# Reshaping an antibody interface with ribosomal protein S24e

A tryptophan, the only one in the target sequence, sat on a helix within the binding site, next to a loop carrying both acidic and basic side chains. The target was 30S ribosomal protein S24e from Bacteroidota, and the binder was an antibody Fv. All structures and binding outcomes here were computed, not measured.

Target: MKKESKILTLHPEGKKGVNISLTRYEQIKKFIIDTVRTKKEISFGALADLAVSKLTGKFDGKVTWYIVTVKLDLEARRMIERIPGTSPHQLRIPAKKPTDPKK

Starting design: VH: DVKLQESGGGLVQPGGSLKLSCAASGFTFKNFGMSWVRQTPEKRLEWVAYISSKGSDKYYPDTVKGRFTISRDNAKNTLYLQMNSLKEDTAMYYCARDSNKTTRSEAADVWGAGTTVTVSS VL: DIQMTQSPSSLSASLGGKVTITCKASQDINTYLAWYQHKPGKGPRLLIHYASTLQPGIPSRFSGSGSGRDYSFSISNLEPEDIATYYCLQSLPPDTFGGGTKLEIK

This is the structural model for those sequences.
Amino acid sequence: MKKESKILTLHPEGKKGVNISLTRYEQIKKFIIDTVRTKKEISFGALADLAVSKLTGKFDGKVTWYIVTVKLDLEARRMIERIPGTSPHQLRIPAKKPTDPKK
Amino acid sequence: DVKLQESGGGLVQPGGSLKLSCAASGFTFKNFGMSWVRQTPEKRLEWVAYISSKGSDKYYPDTVKGRFTISRDNAKNTLYLQMNSLKEDTAMYYCARDSNKTTRSEAADVWGAGTTVTVSS
Amino acid sequence: DIQMTQSPSSLSASLGGKVTITCKASQDINTYLAWYQHKPGKGPRLLIHYASTLQPGIPSRFSGSGSGRDYSFSISNLEPEDIATYYCLQSLPPDTFGGGTKLEIK
């Protein structure tokens, strides 16, 4: 492909998402899903710390920007969720696998 | 010594354009992301643009998106901000070096003294 | 976007005294918070990053603390050079600043 594919991210509050590289989105999505699954639960701040530690130098760009953008998308798609009643809020993989909210 | 020096500010009419420059010295410019931050007449600080070290990523807040373009010339150690369709953009504009994220410092650690942009009839 | 509420907007204190400034984030920012000193005619000066870590060369009379959404910044043993405006910055993108605190020495 001469032109890099893009994805328009979702936002859990229905706000306008961002149009980003599909390759970058999938890289960050894999990181988030694998980390949340492995940790069972993790705060977003701790997830951001791990992302900075592991992904700096892997691409030219601000790792925290991508982590924020993709994390919001995955919450909107219900692929990760906040655990009720935790402080700071913890993230987990939902107990039931969500149907893709595509369209 | 690590130094950033902005230039190119001035008086411009609404709807006009202006290009700011920032000369960097004392560090390996091509290894750092760079930002523009402005201080409004109300003394609020606002981030207005970011560019990654190689220039592959650029980010803007909605207030300037589509009107401002950040760019860099790593061979000349210079950062730029092209500002078009100027309106409520009167401010002191600062050039800032974003810190290395692996040190857990996400905040800009070196700033210039700024250059003033005034938008008035 | 994350909003930062900084208070107070101004304060006046005596030389040798102590002041405390607070910032509250609209959501958890996990210590991705910095404190800046800003004097007229100069660029902002980074004092503290990651909520509590002093930048090299910054005197220990400056301190920061906090977690989650609630953060504090203190200056002890106030000196005349501390006359400035102080800002917090949260650095989970997009970066946003608190409204600033103008410090005067009476």

Antibody residues are marked HC (heavy chain) or LC (light chain) and numbered sequentially along each chain; unmarked residues belong to the target. Initially, CDR-H2 held Asp60 and Tyr66, HC Asp98 and LC Asp95 formed salt bridges with Lys62, and the light chain reached from Phe44 and Asp49 to Trp65. Each design was built on the best one so far, called the template.

## Design 1

HC Lys54Ser + HC Arg104Lys + LC Thr31Ile left predicted binding about the same, so the template stayed. HC Ser54 kept a hydrogen bond to Asp60 but lost the packing there, while HC Lys104 gained contact with Val52. Neither residue at LC 31 steadily touched the target.

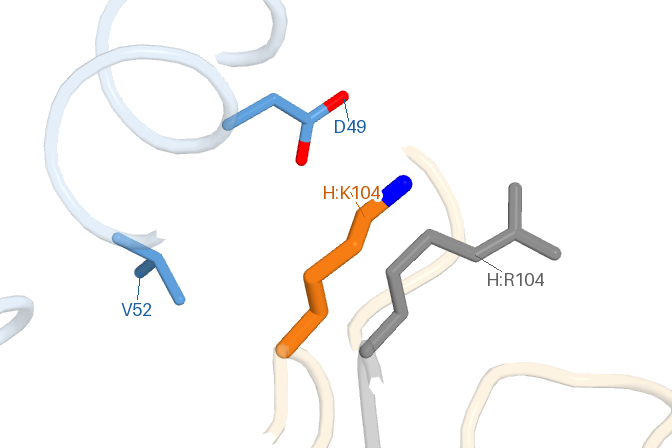
HC Arg104Lys near Asp49 and Val52, with the old side chain gray, the new one orange and target residues blue. Here and below, any dashes link polar atoms that lie close in one sampled model; some don't hold up in repeat predictions, and the text doesn't count them.

## Design 2

HC Asp57Glu + LC Pro93Ala came out far ahead in the prediction and became the template. In CDR-H2, the longer acid kept its hydrogen bond to Tyr66, reached Gly61 and formed a salt bridge with Arg24, though it approached the like-charged Glu4. In CDR-L3, alanine traded proline's packing against Lys62, Thr64 and Trp65 for a backbone hydrogen bond to Trp65, plausibly using the amide hydrogen that proline lacks. Either swap could have driven the gain.

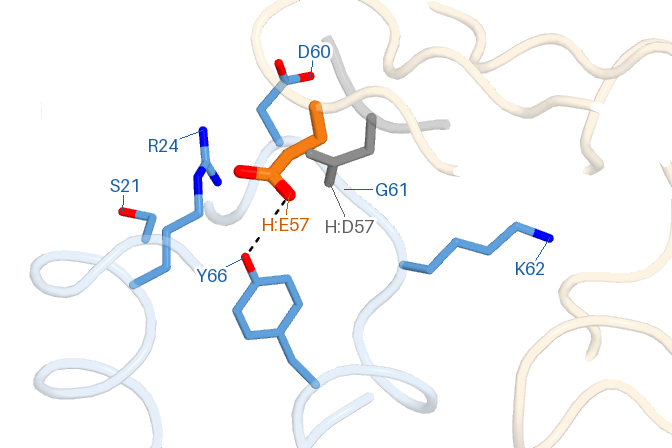
HC Asp57Glu with Arg24, Gly61 and Tyr66.

## Design 3

LC Ser91Tyr was predicted to bind more tightly and was carried forward. This CDR-L3 position made the same backbone hydrogen bond to Thr64 before and after, so the contacts did not explain the improvement.

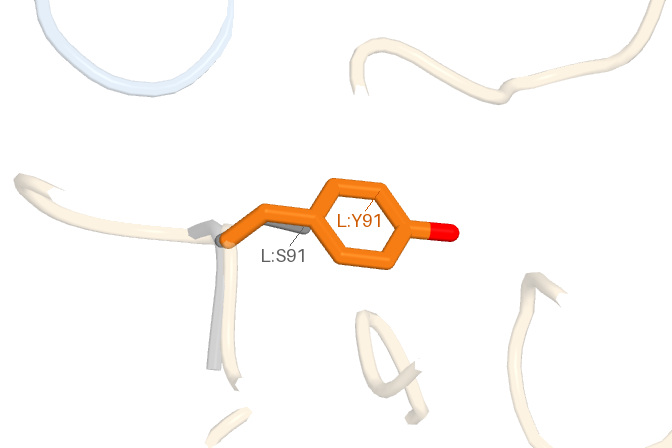
LC Ser91Tyr, with no target residue close enough to draw.

## Design 4

With HC Tyr50Arg + LC Tyr91Trp, the design fell far behind in the prediction and was dropped. LC Trp91 added packing against Thr64. HC Arg50 lay against Lys62 as the tyrosine had, but Lys62 switched its salt bridge from HC Asp98 to HC Glu106. A new positive charge beside that lysine may have been unfavorable.

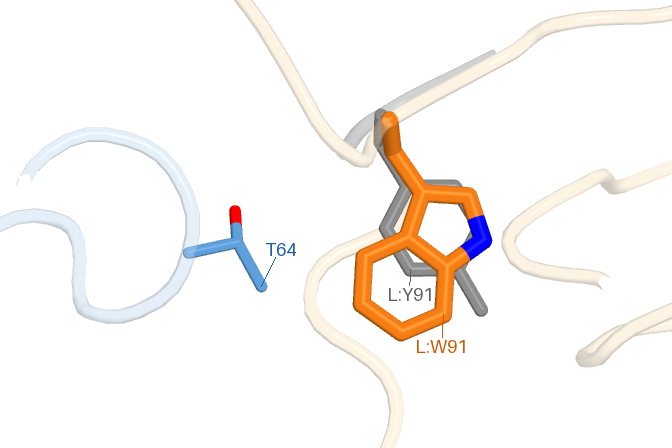
LC Tyr91Trp beside Thr64.

## Design 5

HC Tyr59Lys + LC Ala93Tyr was predicted to bind far more weakly. The ring of HC Tyr59 had touched Lys62, Trp65 and Tyr66, whereas lysine reached only Trp65. LC Tyr93 gained packing against Trp65 and Val68, but neighboring LC Leu92 lost its backbone hydrogen bond to Thr64, perhaps displaced by the added bulk.

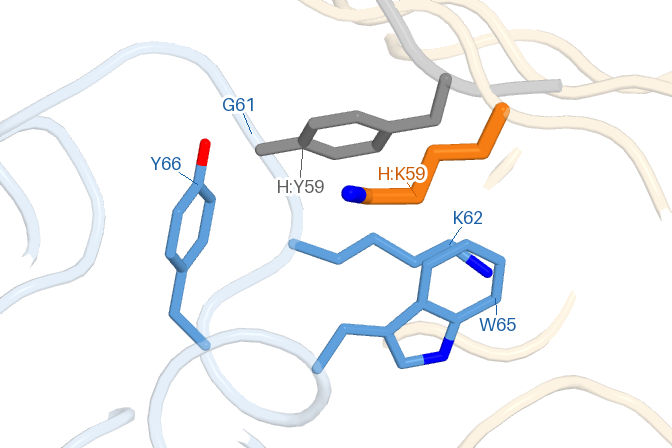
HC Tyr59Lys with Lys62, Trp65 and Tyr66.

## Design 6

HC Gly33Asp + HC Glu57Asp + HC Ala107Val came out ahead in the prediction, giving a new template. The restored HC Asp57 still touched Arg24 and Tyr66 but lost the salt bridge. HC Asp33 sat near the like-charged Asp60, and HC Val107 made no steady contact. These local changes did not explain the gain, though new hydrogen bonds from HC Tyr50 and HC Arg104 to the backbones of Lys62 and Ser53, respectively, may have contributed.

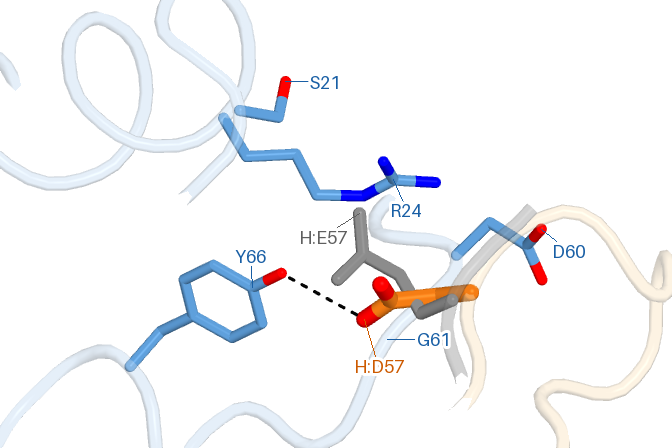
HC Glu57Asp with Arg24, Asp60 and Tyr66.

## Design 7

Predicted binding was far weaker for HC Ser56Asn + HC Asp57Gly + LC Tyr91Asp. HC 56 lost its hydrogen bond to Asp60, and glycine at HC 57 removed the side chain that had held Tyr66. LC Asp91 formed a salt bridge with Lys62, which did not rescue the combination.

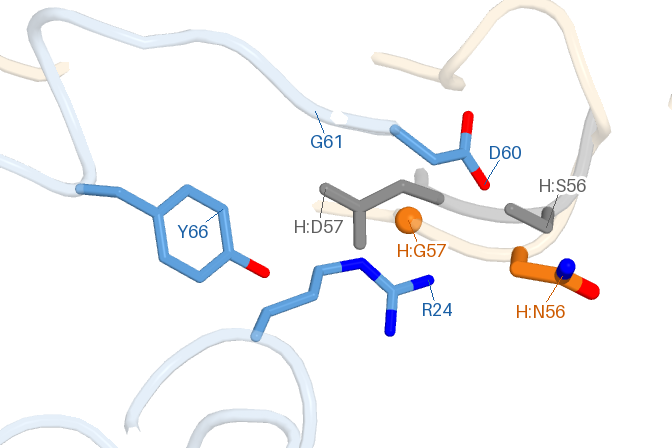
HC Ser56Asn + HC Asp57Gly near Arg24, Asp60 and Tyr66.

## Design 8

HC Gly55Glu finished level in the prediction and was not kept. Both residues merely grazed Asp60, suggesting that this CDR-H2 position had room for a side chain but little use for this one.

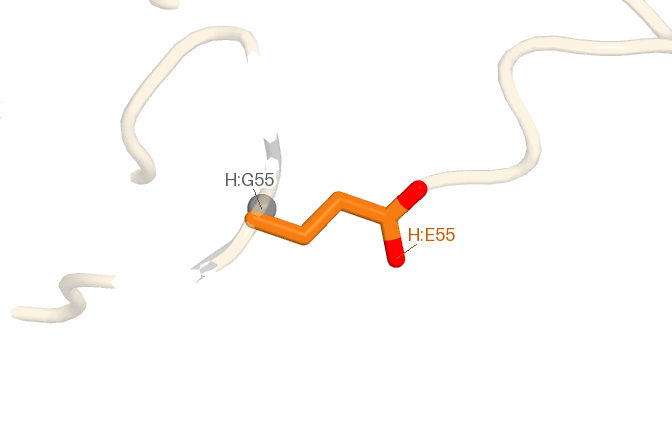
HC Gly55Glu, with no target residue within drawing range.

## Design 9

HC Ser53Ala + HC Asn100Glu came out behind in the prediction. HC Ala53 preserved the backbone hydrogen bond to Asp60, while HC 100 lost a faint contact with Thr56. Elsewhere in CDR-H3, HC Lys101 let go of the Phe59 backbone and HC Glu106 of Val52, hinting that the loop was disturbed.

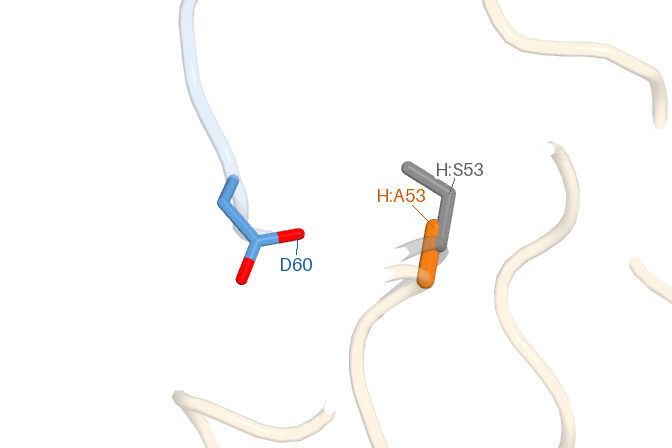
HC Ser53Ala beside Asp60.

## Design 10

HC Ser105Val + HC Glu106Leu made little difference to predicted binding, and the template stood. HC 105 had only brushed Thr56. HC Leu106 gave up hydrogen bonds to Thr56, Val63 and Thr64 but retained Val52 packing and a backbone bond to Lys62. The glutamate's polar contacts may have barely repaid the cost of shedding water.

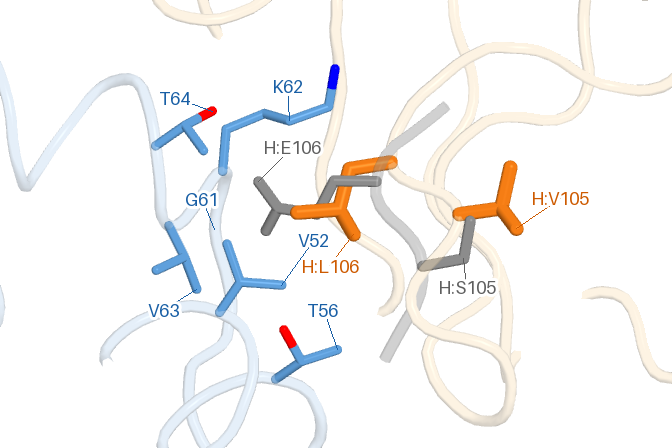
HC Ser105Val + HC Glu106Leu with Val52, Thr56, Lys62 and Thr64.

## Design 11

The prediction was again about even for HC Thr103Leu + HC Arg104Lys + LC Asn30Ser, which was set aside. HC Lys104 reproduced arginine's contacts with Ser53 and Thr56, HC 103 still made no steady contact, and LC Ser30 sat more loosely against Gly45.

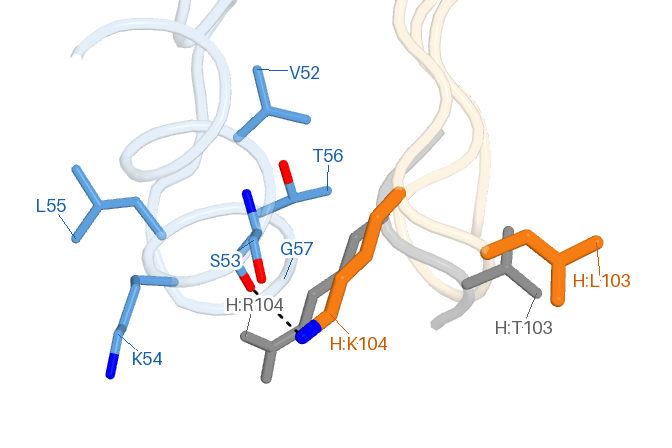
HC Thr103Leu + HC Arg104Lys near Ser53 and Thr56.

## Design 12

HC Asp57Gly + HC Lys101Tyr + LC Leu92Gly landed far behind in the prediction. HC 57 lost Arg24 and Tyr66, HC 101 lost hydrogen bonds to the Phe59 and Gly61 backbones, and LC 92 lost its close fit against Phe44, Thr64 and Val68. The antibody shifted on the target, plausibly because several supports went at once.

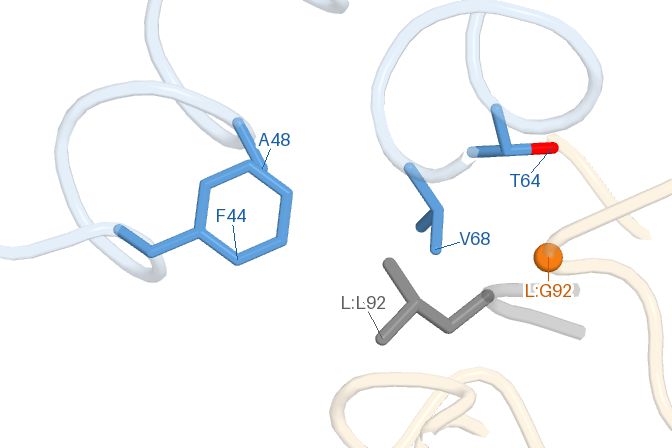
LC Leu92Gly with Phe44, Thr64 and Val68.

## Design 13

HC Tyr50His + HC Lys101Val + LC Asp95Leu was expected to bind much more weakly. HC His50 kept Trp65 but lost Lys62, and HC Val101 could not replace lysine's hydrogen bonds to Phe59 and Gly61. LC Leu95 packed more closely against Trp65, apparently too little to offset a looser hold on the target loop.

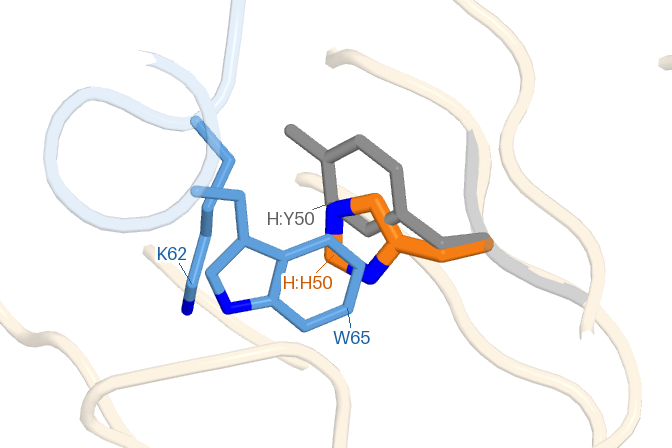
HC Tyr50His with Lys62 and Trp65, the old binder laid onto the new pose.

## Design 14

For HC Asp57Arg + LC Asp95Met, predicted binding weakened sharply. HC Arg57 still hydrogen-bonded to Tyr66 but put a positive charge near Arg24, while LC 95 stayed at the fringe of Trp65. Repulsion was a likely cause, although several CDR-H3 contacts also disappeared.

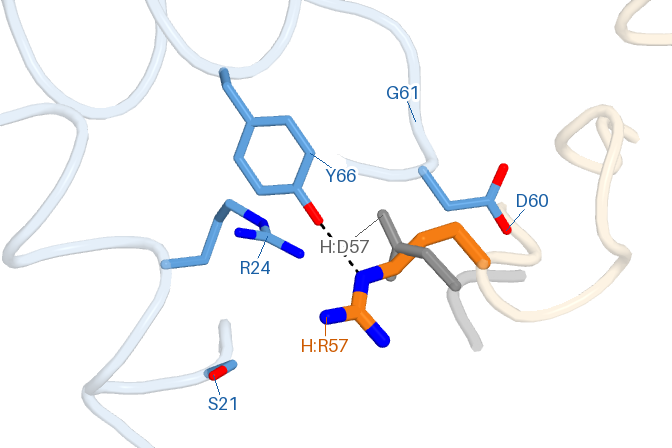
HC Asp57Arg with Arg24, Gly61 and Tyr66.

## Design 15

HC Ser52Arg + LC Tyr32Ser + LC Pro94Arg came out far behind in the prediction. In the template, HC Ser52 had hydrogen-bonded to Asp60, LC Tyr32 had engaged Ala48, Asp49, Val52 and Thr64, and LC Pro94 had rested on Trp65. The variant could not be placed reliably, so its contacts remained unknown.

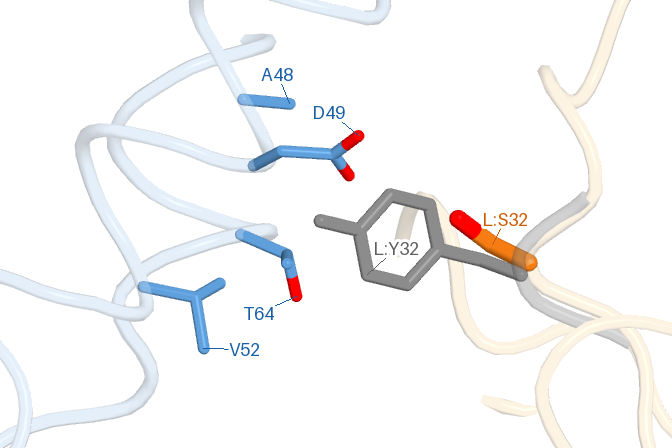
LC Tyr32Ser with Ala48, Asp49, Val52 and Thr64, the variant laid onto the template's pose.

## Design 16

HC Lys54Thr + HC Ser56Ala + HC Glu106Pro roughly matched the template in the prediction without replacing it. HC Thr54 still held Asp60, while HC Ala56 lost hydrogen bonds to Arg24 and Asp60. Like leucine earlier, HC Pro106 kept Val52 packing and the backbone bond to Lys62, again suggesting that the acid was dispensable.

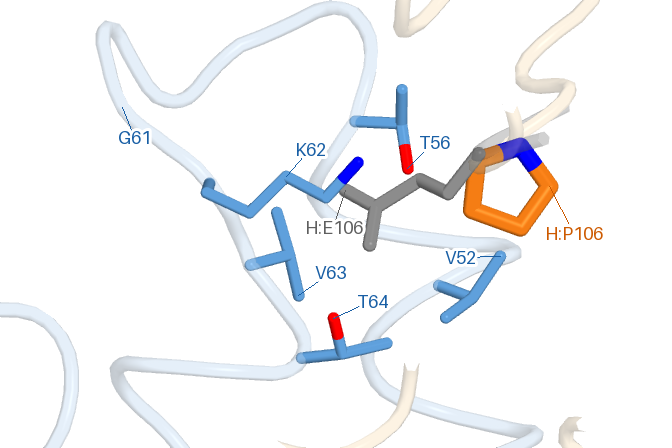
HC Glu106Pro with Val52, Lys62 and Thr64.

## Design 17

Predicted binding hardly moved with HC Arg104Gln, and the swap was not retained. Glutamine still leaned on Ser53 but lost the hydrogen bond there and the Thr56 contact, implying that these contributed little.

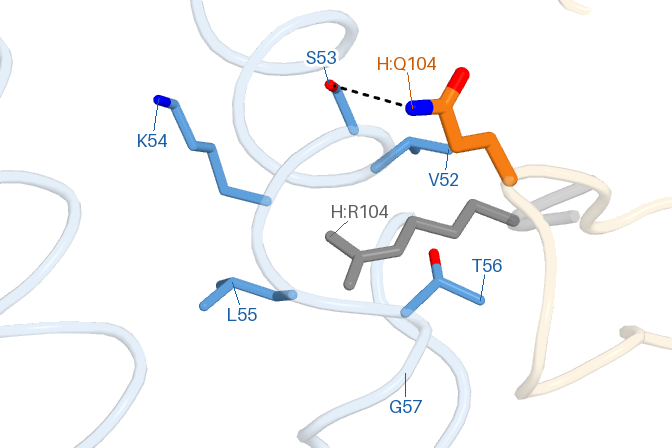
HC Arg104Gln near Ser53 and Thr56.

## Design 18

LC Leu92Val was predicted to bind far more weakly. Leucine had nestled against Phe44, Thr64 and Val68, with a backbone hydrogen bond to Thr64. The shorter, beta-branched valine only skimmed Thr64, Trp65 and Val68. This isolated swap suggested that reach and shape mattered here, beyond hydrophobicity.

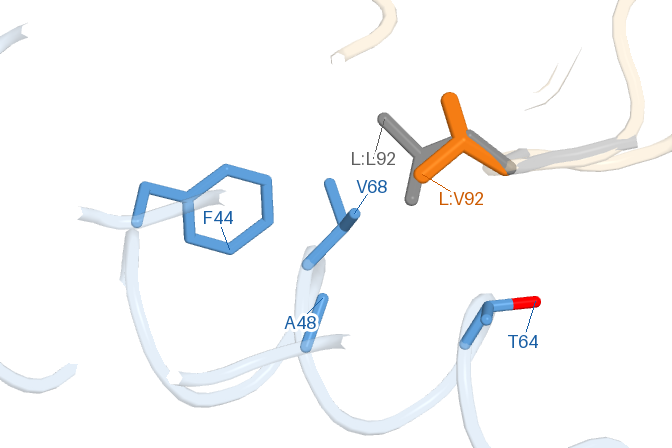
LC Leu92Val with Phe44, Thr64 and Val68.

## The resulting antibody

Design 6 was the best overall, far ahead of the start in the prediction. It carried HC Gly33Asp + HC Ala107Val + LC Ser91Tyr + LC Pro93Ala, with HC 57 back at aspartate.

Final design: VH: DVKLQESGGGLVQPGGSLKLSCAASGFTFKNFDMSWVRQTPEKRLEWVAYISSKGSDKYYPDTVKGRFTISRDNAKNTLYLQMNSLKEDTAMYYCARDSNKTTRSEVADVWGAGTTVTVSS VL: DIQMTQSPSSLSASLGGKVTITCKASQDINTYLAWYQHKPGKGPRLLIHYASTLQPGIPSRFSGSGSGRDYSFSISNLEPEDIATYYCLQYLAPDTFGGGTKLEIK

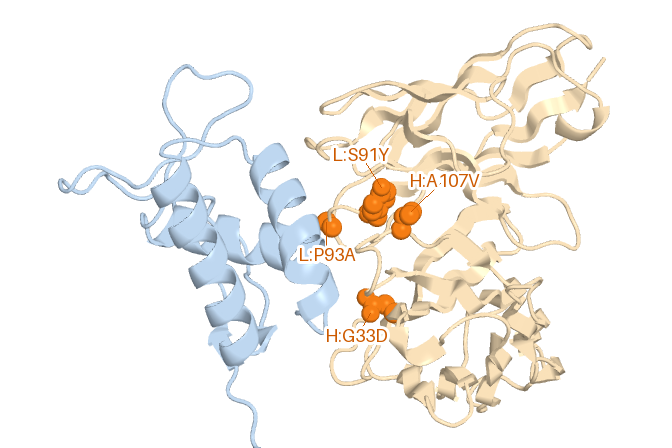
The final complex, with the target pale blue, the binder pale orange and side chains that differ from the start as orange spheres.

## What the predictions favored

The clearest preferences, each isolated by a single swap, lay in CDR-L3: leucine over valine at LC 92, facing Phe44, Thr64 and Val68, and tyrosine over serine at LC 91. Combined swaps pointed less firmly to alanine at LC 93, an acid at HC 57 beside Arg24 and Tyr66, tyrosines at HC 50 and HC 59 around Trp65, and lysine at HC 101 against the target loop's backbone. The best model also relied on HC Ser52 at Asp60, HC Asp98 at Lys62 and LC Tyr32 at Asp49.

HC 54, HC 55, HC 104 and HC 106 tolerated the replacements tried, without predicted gain. The predictions favored avoiding positive charge at HC 50, HC 57 and HC 59, glycine at HC 57, and shorter side chains at LC 92.